A protein surface made largely of beta strands poses two chemical problems for a partner. Backbone groups along an exposed strand edge need hydrogen bonds to replace those they make with water, and nonpolar side chains need cover that fits their shape. The site on bacterial nitrogen regulatory protein P-II is such a surface, with loops bordering its strands.

The target sequence is: MKLVVAIVQDYDANQLLDAITRAGFRATRIGSTGGFLRVGNTTLLIGVEDYQVGRVLRLIEANCRERTEVVQPEIIGDIHEWYPPELVEVTVGGATVFVLDVERFERL

The starting binder, a miniprotein of 88 residues, is: DDDDKGLVFEFFDKNGKEKTYFVPKKDLKKYSTKKKRKKAMKSLAKQFGFEFDEDVDPDSPMFELKAITLIAVALFLESRGFNVKLPN

Structure prediction before any mutation:
Amino acid sequence: MKLVVAIVQDYDANQLLDAITRAGFRATRIGSTGGFLRVGNTTLLIGVEDYQVGRVLRLIEANCRERTEVVQPEIIGDIHEWYPPELVEVTVGGATVFVLDVERFERL
Amino acid sequence: DDDDKGLVFEFFDKNGKEKTYFVPKKDLKKYSTKKKRKKAMKSLAKQFGFEFDEDVDPDSPMFELKAITLIAVALFLESRGFNVKLPN
């Protein structure tokens, strides 16, 4: 089982969460209290089966566009088709994404 | 007030009930040094199945965000009964 950790900017977070929920996934939202984090970031945790990782990455790409640029087709082009089992971290649009291998995820 | 600082996890339990889990800043202070953060990230990389670049600048704001985020995720998963261990 995989846990997708998406660190996104606050202004993308609600749209992404809505898209994730509409696609039938459950997400945990991590927010900061008392100004603990200096920047306006929100983190989503999305628990999925291995075969669903590509779907979630595409939802993140579609909802977390980088605001300044044109090279969008190459953001995760190689990753979504041939996802390496130990990919360390990727940038997906304006988001930082980790894909974690976890045991007994069903307890979430 | 520093007691209010930390990370809040908002999720739904197995019954669909909305729940929260709070990781206070004090629990994250155990990993406050560069050495402890890198050690924790190296351990989590092995447990979660990703590679950790030991040459990363541990003082960069982006590394700190990633490290604090994944450490908090590990604490959350441990509280939910997952097999995750943070180094001491």

Every structure and outcome here is computed, and none of these binders has been made or measured. Each design is compared with its parent, the best design up to that point. All substitutions are in the binder.

Problem: What happens with Phe22→Leu, in the binder's second strand?

Solution: The prediction is essentially unchanged, and the parent stays. Both side chains only graze target Thr33, so the aromatic ring probably has little contact to lose.

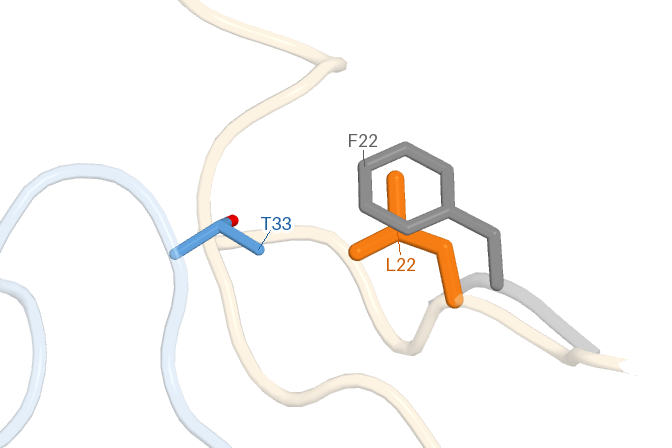
Phe22→Leu beside target Thr33, with the old side chain in gray, the new one in orange and target residues in blue. Dashes in these pictures mark polar contacts in a single prediction; the text goes by what most predictions agree on, which may be fewer bonds.

Problem: How does Thr69→Val, in the third helix, fare?

Solution: It draws level with the parent in the prediction and is not kept. Valine has nearly the shape of threonine, with a methyl in place of the hydroxyl, and rests against the same target residues, Ile7 and Thr43. Shape seems to matter more here than the hydroxyl.

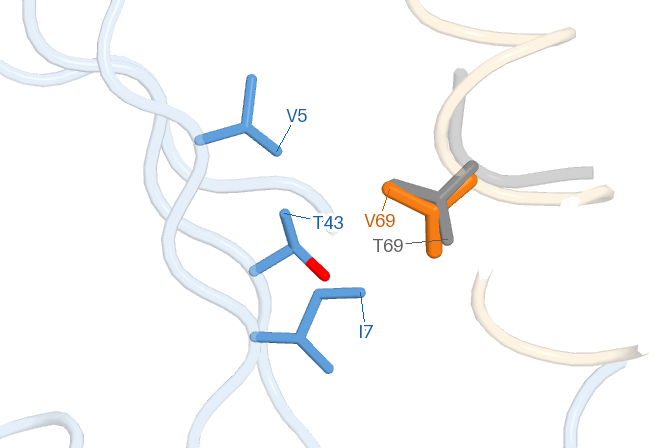
Thr69→Val with target Val5, Ile7 and Thr43.

Problem: What does Lys25→Ala do in the first helix?

Solution: The modelled interface improves, and this design becomes the parent. Alanine touches target Phe36, as lysine did. The contacts alone do not explain the gain, but a small, helix-favoring side chain may cover the ring without the cost of confining a long, charged one.

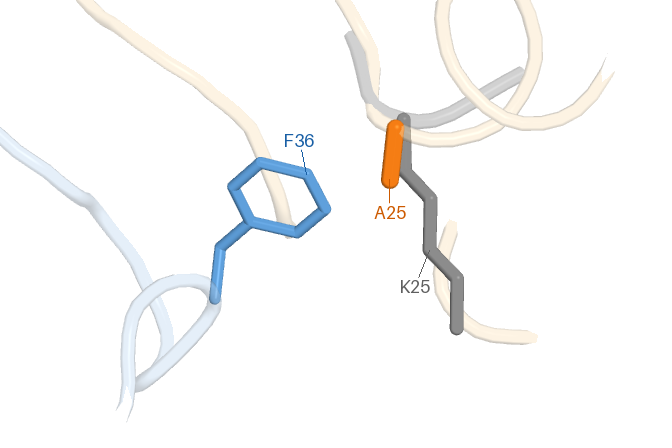
Lys25→Ala next to target Phe36.

Problem: What follows from Val8→Leu, in the first strand?

Solution: This design comes out ahead in the prediction, and Leu8 is carried forward. The position keeps its backbone hydrogen bond with target Gly31 and its packing against target Thr33, while binder Phe22 now also settles against that threonine. The longer leucine plausibly completes a small nonpolar cluster beside the paired strands.

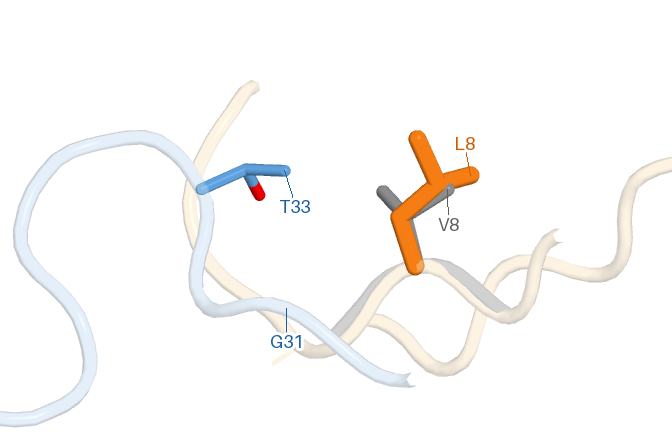
Val8→Leu with target Gly31 and Thr33.

Problem: What is the effect of Phe9→Trp, in the same strand?

Solution: The modelled interface deteriorates sharply, so Phe9 stays. Tryptophan lies against the same target residues, Thr28, Ile30 and Leu45. Elsewhere, despite some new contacts, binder Asp13 loses its backbone hydrogen bond to target Arg26, and binder Phe48 loses its own to target Asp101. The larger ring may fit only by displacing other parts of the binder.

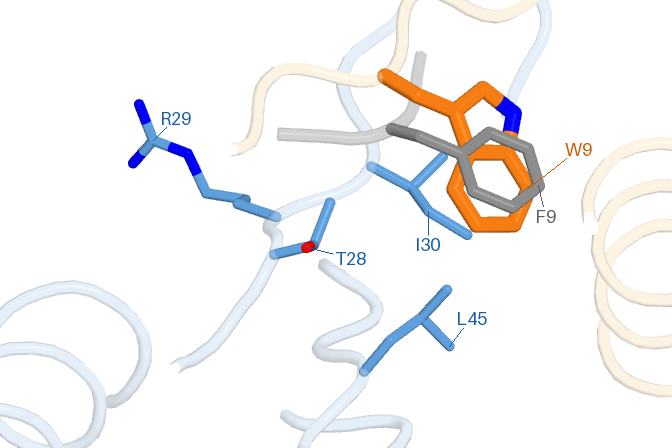
Phe9→Trp among target Thr28, Arg29, Ile30 and Leu45.

Problem: How does Lys5→Glu, in the loop before the first strand, compare?

Solution: The predicted result hardly moves, and the substitution is left behind. Either residue lies against target Gly34. Neither forms a salt bridge, which may be why reversing the charge matters so little.

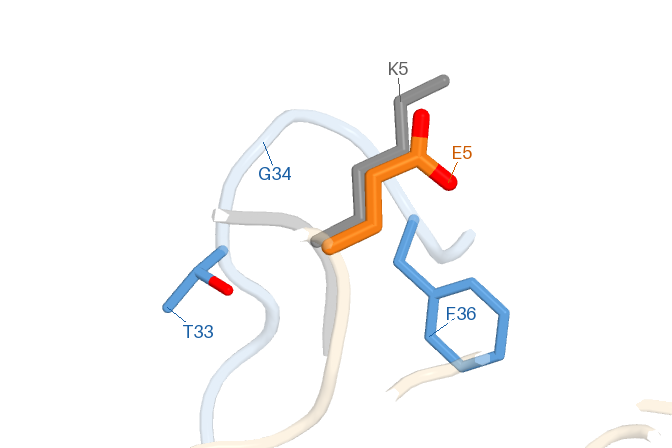
Lys5→Glu near target Thr33, Gly34 and Phe36.

Problem: What comes of Phe9→Asn?

Solution: The design falls far behind in the prediction and is dropped. Small, polar asparagine gives up the packing on target Thr28, Ile30 and Leu45 and only brushes target Arg26. The binder shifts, and its residues 4 and 6 lose their hydrogen bonds to target Thr33. Together with the tryptophan result, this suggests that position 9 needs a nonpolar group of closely matched size.

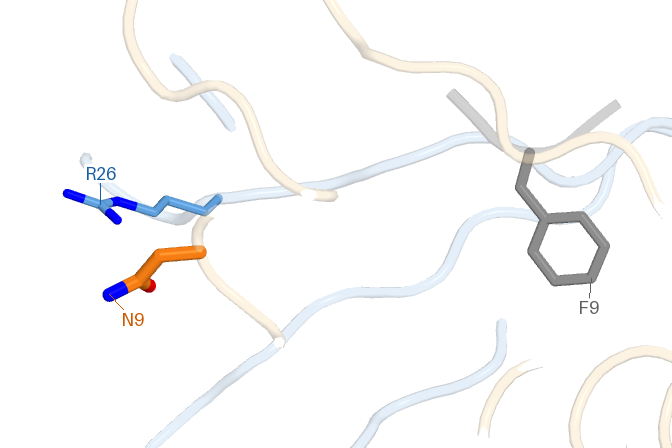
Phe9→Asn near target Arg26, with the parent superimposed on the variant.

Problem: What does Leu7→Phe do in the first strand?

Solution: The modelled interface deteriorates, and Leu7 remains. Phenylalanine reaches the same target residues as leucine: Ile30, Ser32, Phe36 and Leu37. No lost contact accounts for the result, though a flat, rigid ring may fit this hollow less well than a branched chain.

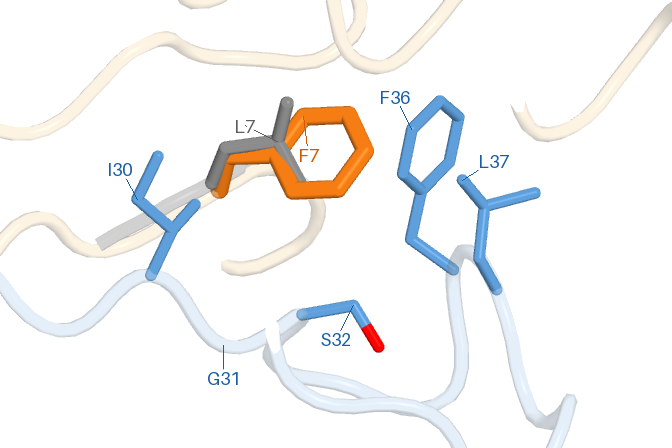
Leu7→Phe among target Ile30, Gly31, Ser32, Phe36 and Leu37.

Problem: How do Leu8→Val, Thr69→Val and Arg80→Gln behave together?

Solution: They come out far behind in the prediction, and none is kept. Positions 8 and 69 retain their partners, and position 80, in the third helix, has no lasting contact before or after. However, binder Phe22, Leu65 and Leu70 lose touch with target Thr33, Leu37 and Val5, respectively. Undoing the earlier gain at position 8 probably contributes, but the whole loss cannot be assigned to it.

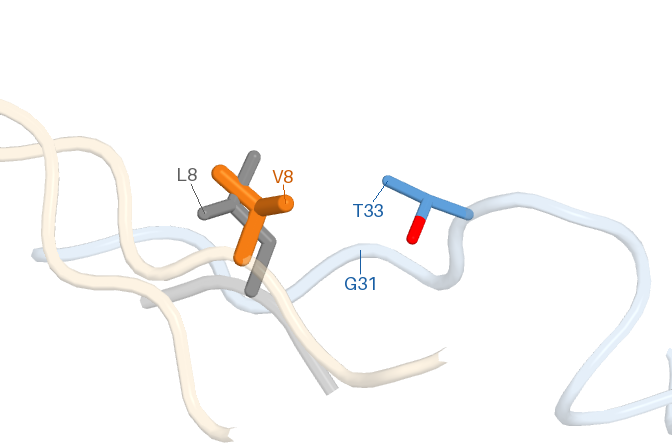
Leu8→Val with target Gly31 and Thr33.

Problem: What happens when Leu7→Asp, Phe9→Trp and Leu70→Val are combined?

Solution: The modelled interface deteriorates greatly, and the parent stands. The binder shifts, taking Trp9 over to target Met1, Gly47 and Val48. Asp7 holds no steady contact, and Val70, in the third helix, lacks leucine's packing on target Val5 and Phe98. Burying a carboxylate in leucine's nonpolar hollow should be costly, but Trp9 is already unfavorable alone, so the shares are uncertain.

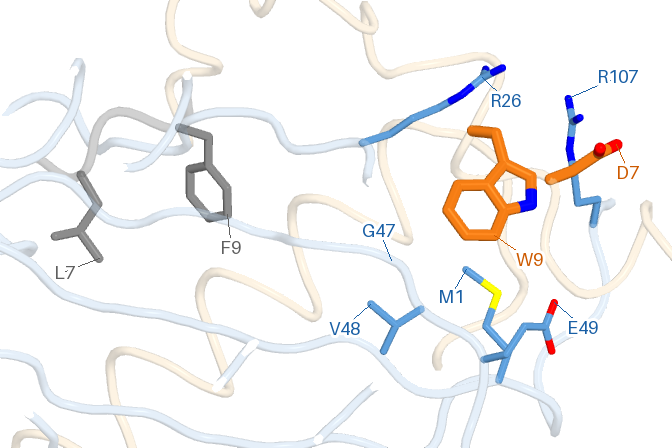
Phe9→Trp and Leu7→Asp near target Met1, Arg26, Gly47 and Val48, with the parent superimposed on the variant.

Problem: What is the effect of Lys66→Ala, in the third helix?

Solution: The prediction is about even, so Lys66 stays. Alanine still touches target Phe98 but no longer reaches target Thr96. The outer part of the lysine appears to add little.

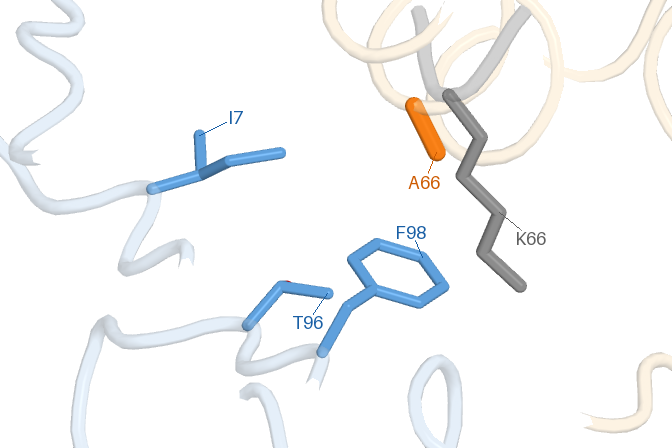
Lys66→Ala with target Ile7, Thr96 and Phe98.

Problem: How does the combination of Phe11→Tyr, Asp13→Pro and Phe50→Leu fare?

Solution: It trails the parent by a wide margin in the prediction and is set aside. Tyr11 lies on target Arg26 instead of Thr28, and Pro13 loses the backbone hydrogen bond to that arginine. Leu50, in a loop, keeps target Phe98 and Leu100 and adds Val88. Binder Glu10 gains a salt bridge with target Arg29, but binder Leu7 and Phe9 each lose packing. Proline, which has no backbone NH, may distort the first strand, although it is not tried alone.

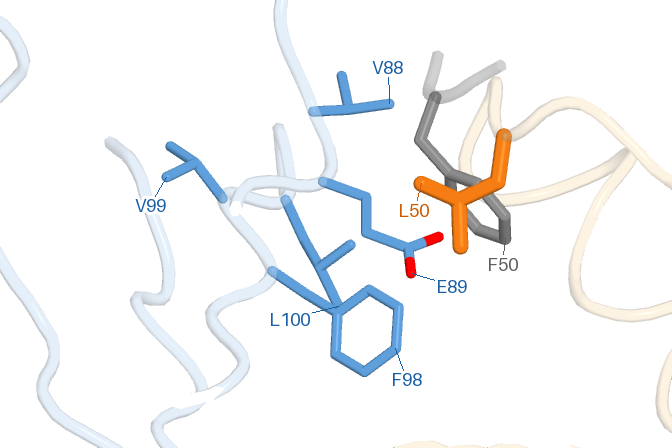
Phe50→Leu with target Val88, Phe98 and Leu100.

Problem: What follows from Gly6→Leu, Leu7→Val and Phe82→Tyr together?

Solution: The modelled interface deteriorates steeply, and all three are discarded. Leu6 lacks glycine's hydrogen bonds with target Thr33, and Val7 only skims target Ile30, Gly31 and Ser32. In a loop near the binder's end, Tyr82 gains a hydrogen bond to the backbone of target Glu106. A side chain at position 6 may obstruct strand pairing, and valine may underfill the neighboring hollow, but this design cannot separate the effects.

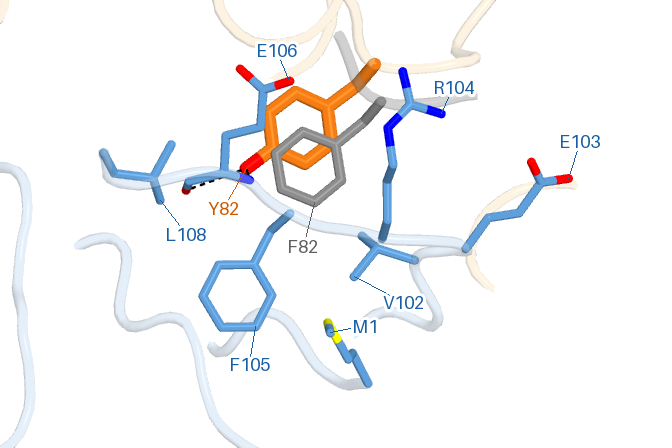
Phe82→Tyr with target Val102, Arg104, Phe105 and Glu106.

Problem: What does Phe82→Tyr do alone?

Solution: It makes no clear difference to the prediction and is not retained. The ring stays against target Val102 and Arg104 and trades Glu103 for Phe105. Either aromatic residue seems acceptable, which points to the first-strand substitutions as the likelier cause of the previous loss.

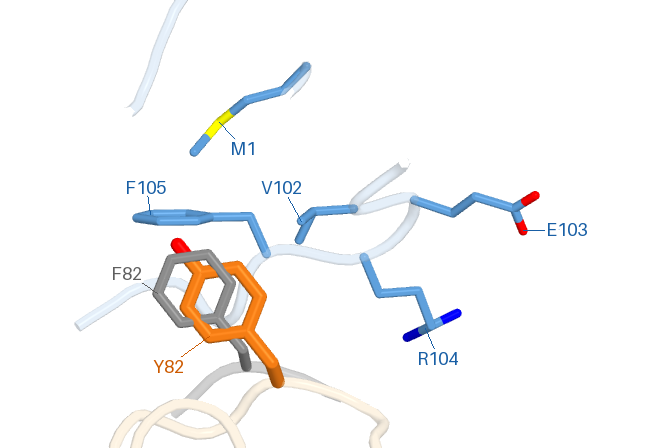
Phe82→Tyr beside target Val102, Glu103, Arg104 and Phe105.

Problem: How do Asp4→Asn, Leu7→Val and Phe22→Val compare with the parent?

Solution: The design lands far behind in the prediction, so the parent is unchanged. Asn4 preserves the backbone hydrogen bond to target Thr33, but Val22 no longer packs on that residue. Val7 retains only target Leu37, and binder Ile68 loses target Phe36. Shrinking two nonpolar side chains probably loosens the packing here, though neither substitution is isolated.

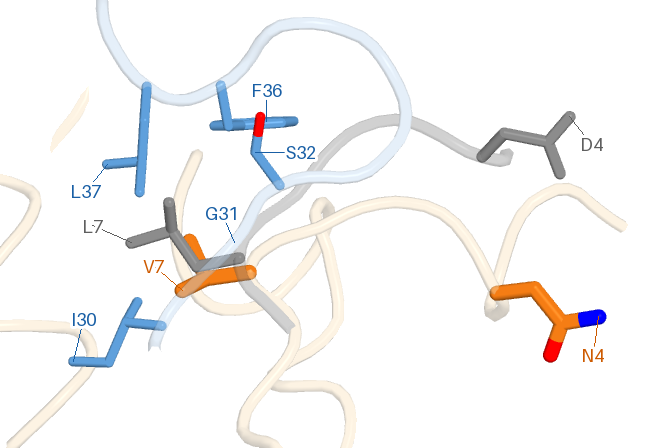
Leu7→Val and Asp4→Asn, with target Ile30, Ser32, Phe36 and Leu37.

Problem: What comes of Asp4→Lys, Phe11→Tyr and Val56→Glu together?

Solution: The modelled interface improves, and all three are carried forward. Lys4 keeps the backbone hydrogen bond to target Thr33, Tyr11 packs on target Thr28 as phenylalanine did, and loop position 56 has no lasting target contact in either form. These contacts do not explain the gain, and no single substitution can take the credit. Tyr11 is evidently tolerable in this setting.

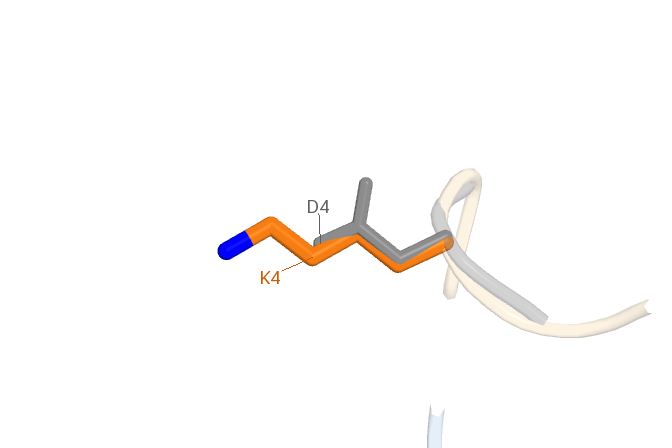
Asp4→Lys, with no target residue near enough to be drawn.

This last design is the best overall. It carries Asp4→Lys, Val8→Leu, Phe11→Tyr, Lys25→Ala and Val56→Glu, and comes out far ahead of the starting binder in the prediction, with a confidently modelled interface.

Its sequence is: DDDKKGLLFEYFDKNGKEKTYFVPAKDLKKYSTKKKRKKAMKSLAKQFGFEFDEDEDPDSPMFELKAITLIAVALFLESRGFNVKLPN

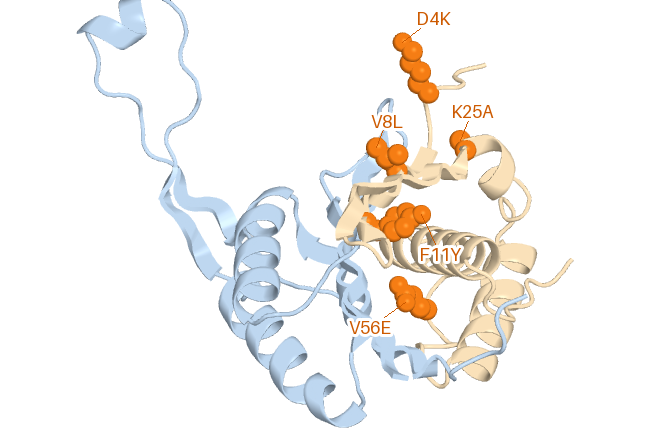
The final complex, with the target in pale blue, the binder in pale orange and the side chains that differ from the start as orange spheres.

For this target, the predictions favor a binder strand whose backbone pairs with target Arg29, Gly31 and Thr33, here through binder Glu10, Leu8 and Gly6. The side chains between them appear especially selective. Binder position 7 does best with leucine against target Ile30, Phe36 and Leu37, and position 9 with phenylalanine against target Thr28, Ile30 and Leu45. Leucine is preferred to valine at binder position 8, and alanine to lysine at position 25, beside target Phe36.

The favored models extend this core with nonpolar cover. Binder Leu65, Leu70, Val73, Phe76 and Leu77 lie along the target's sheet, while binder Phe48, Phe50 and Phe82 cover the stretch from target Phe98 to Phe105. Binder Glu64 adds a salt bridge with target Arg38. Most of these positions are not varied alone, so their ideal side chains remain open. Binder positions 5, 22, 66, 69 and 82 each accept the single substitution tried alone.

The predictions argue against a bulkier ring or a small polar residue at binder position 9, and against phenylalanine at position 7. Less certainly, because the evidence comes from combinations, they disfavor valine or aspartate at 7, leucine at 6 and proline at 13. New contacts elsewhere do not rescue the designs in which the paired strand loses its fit.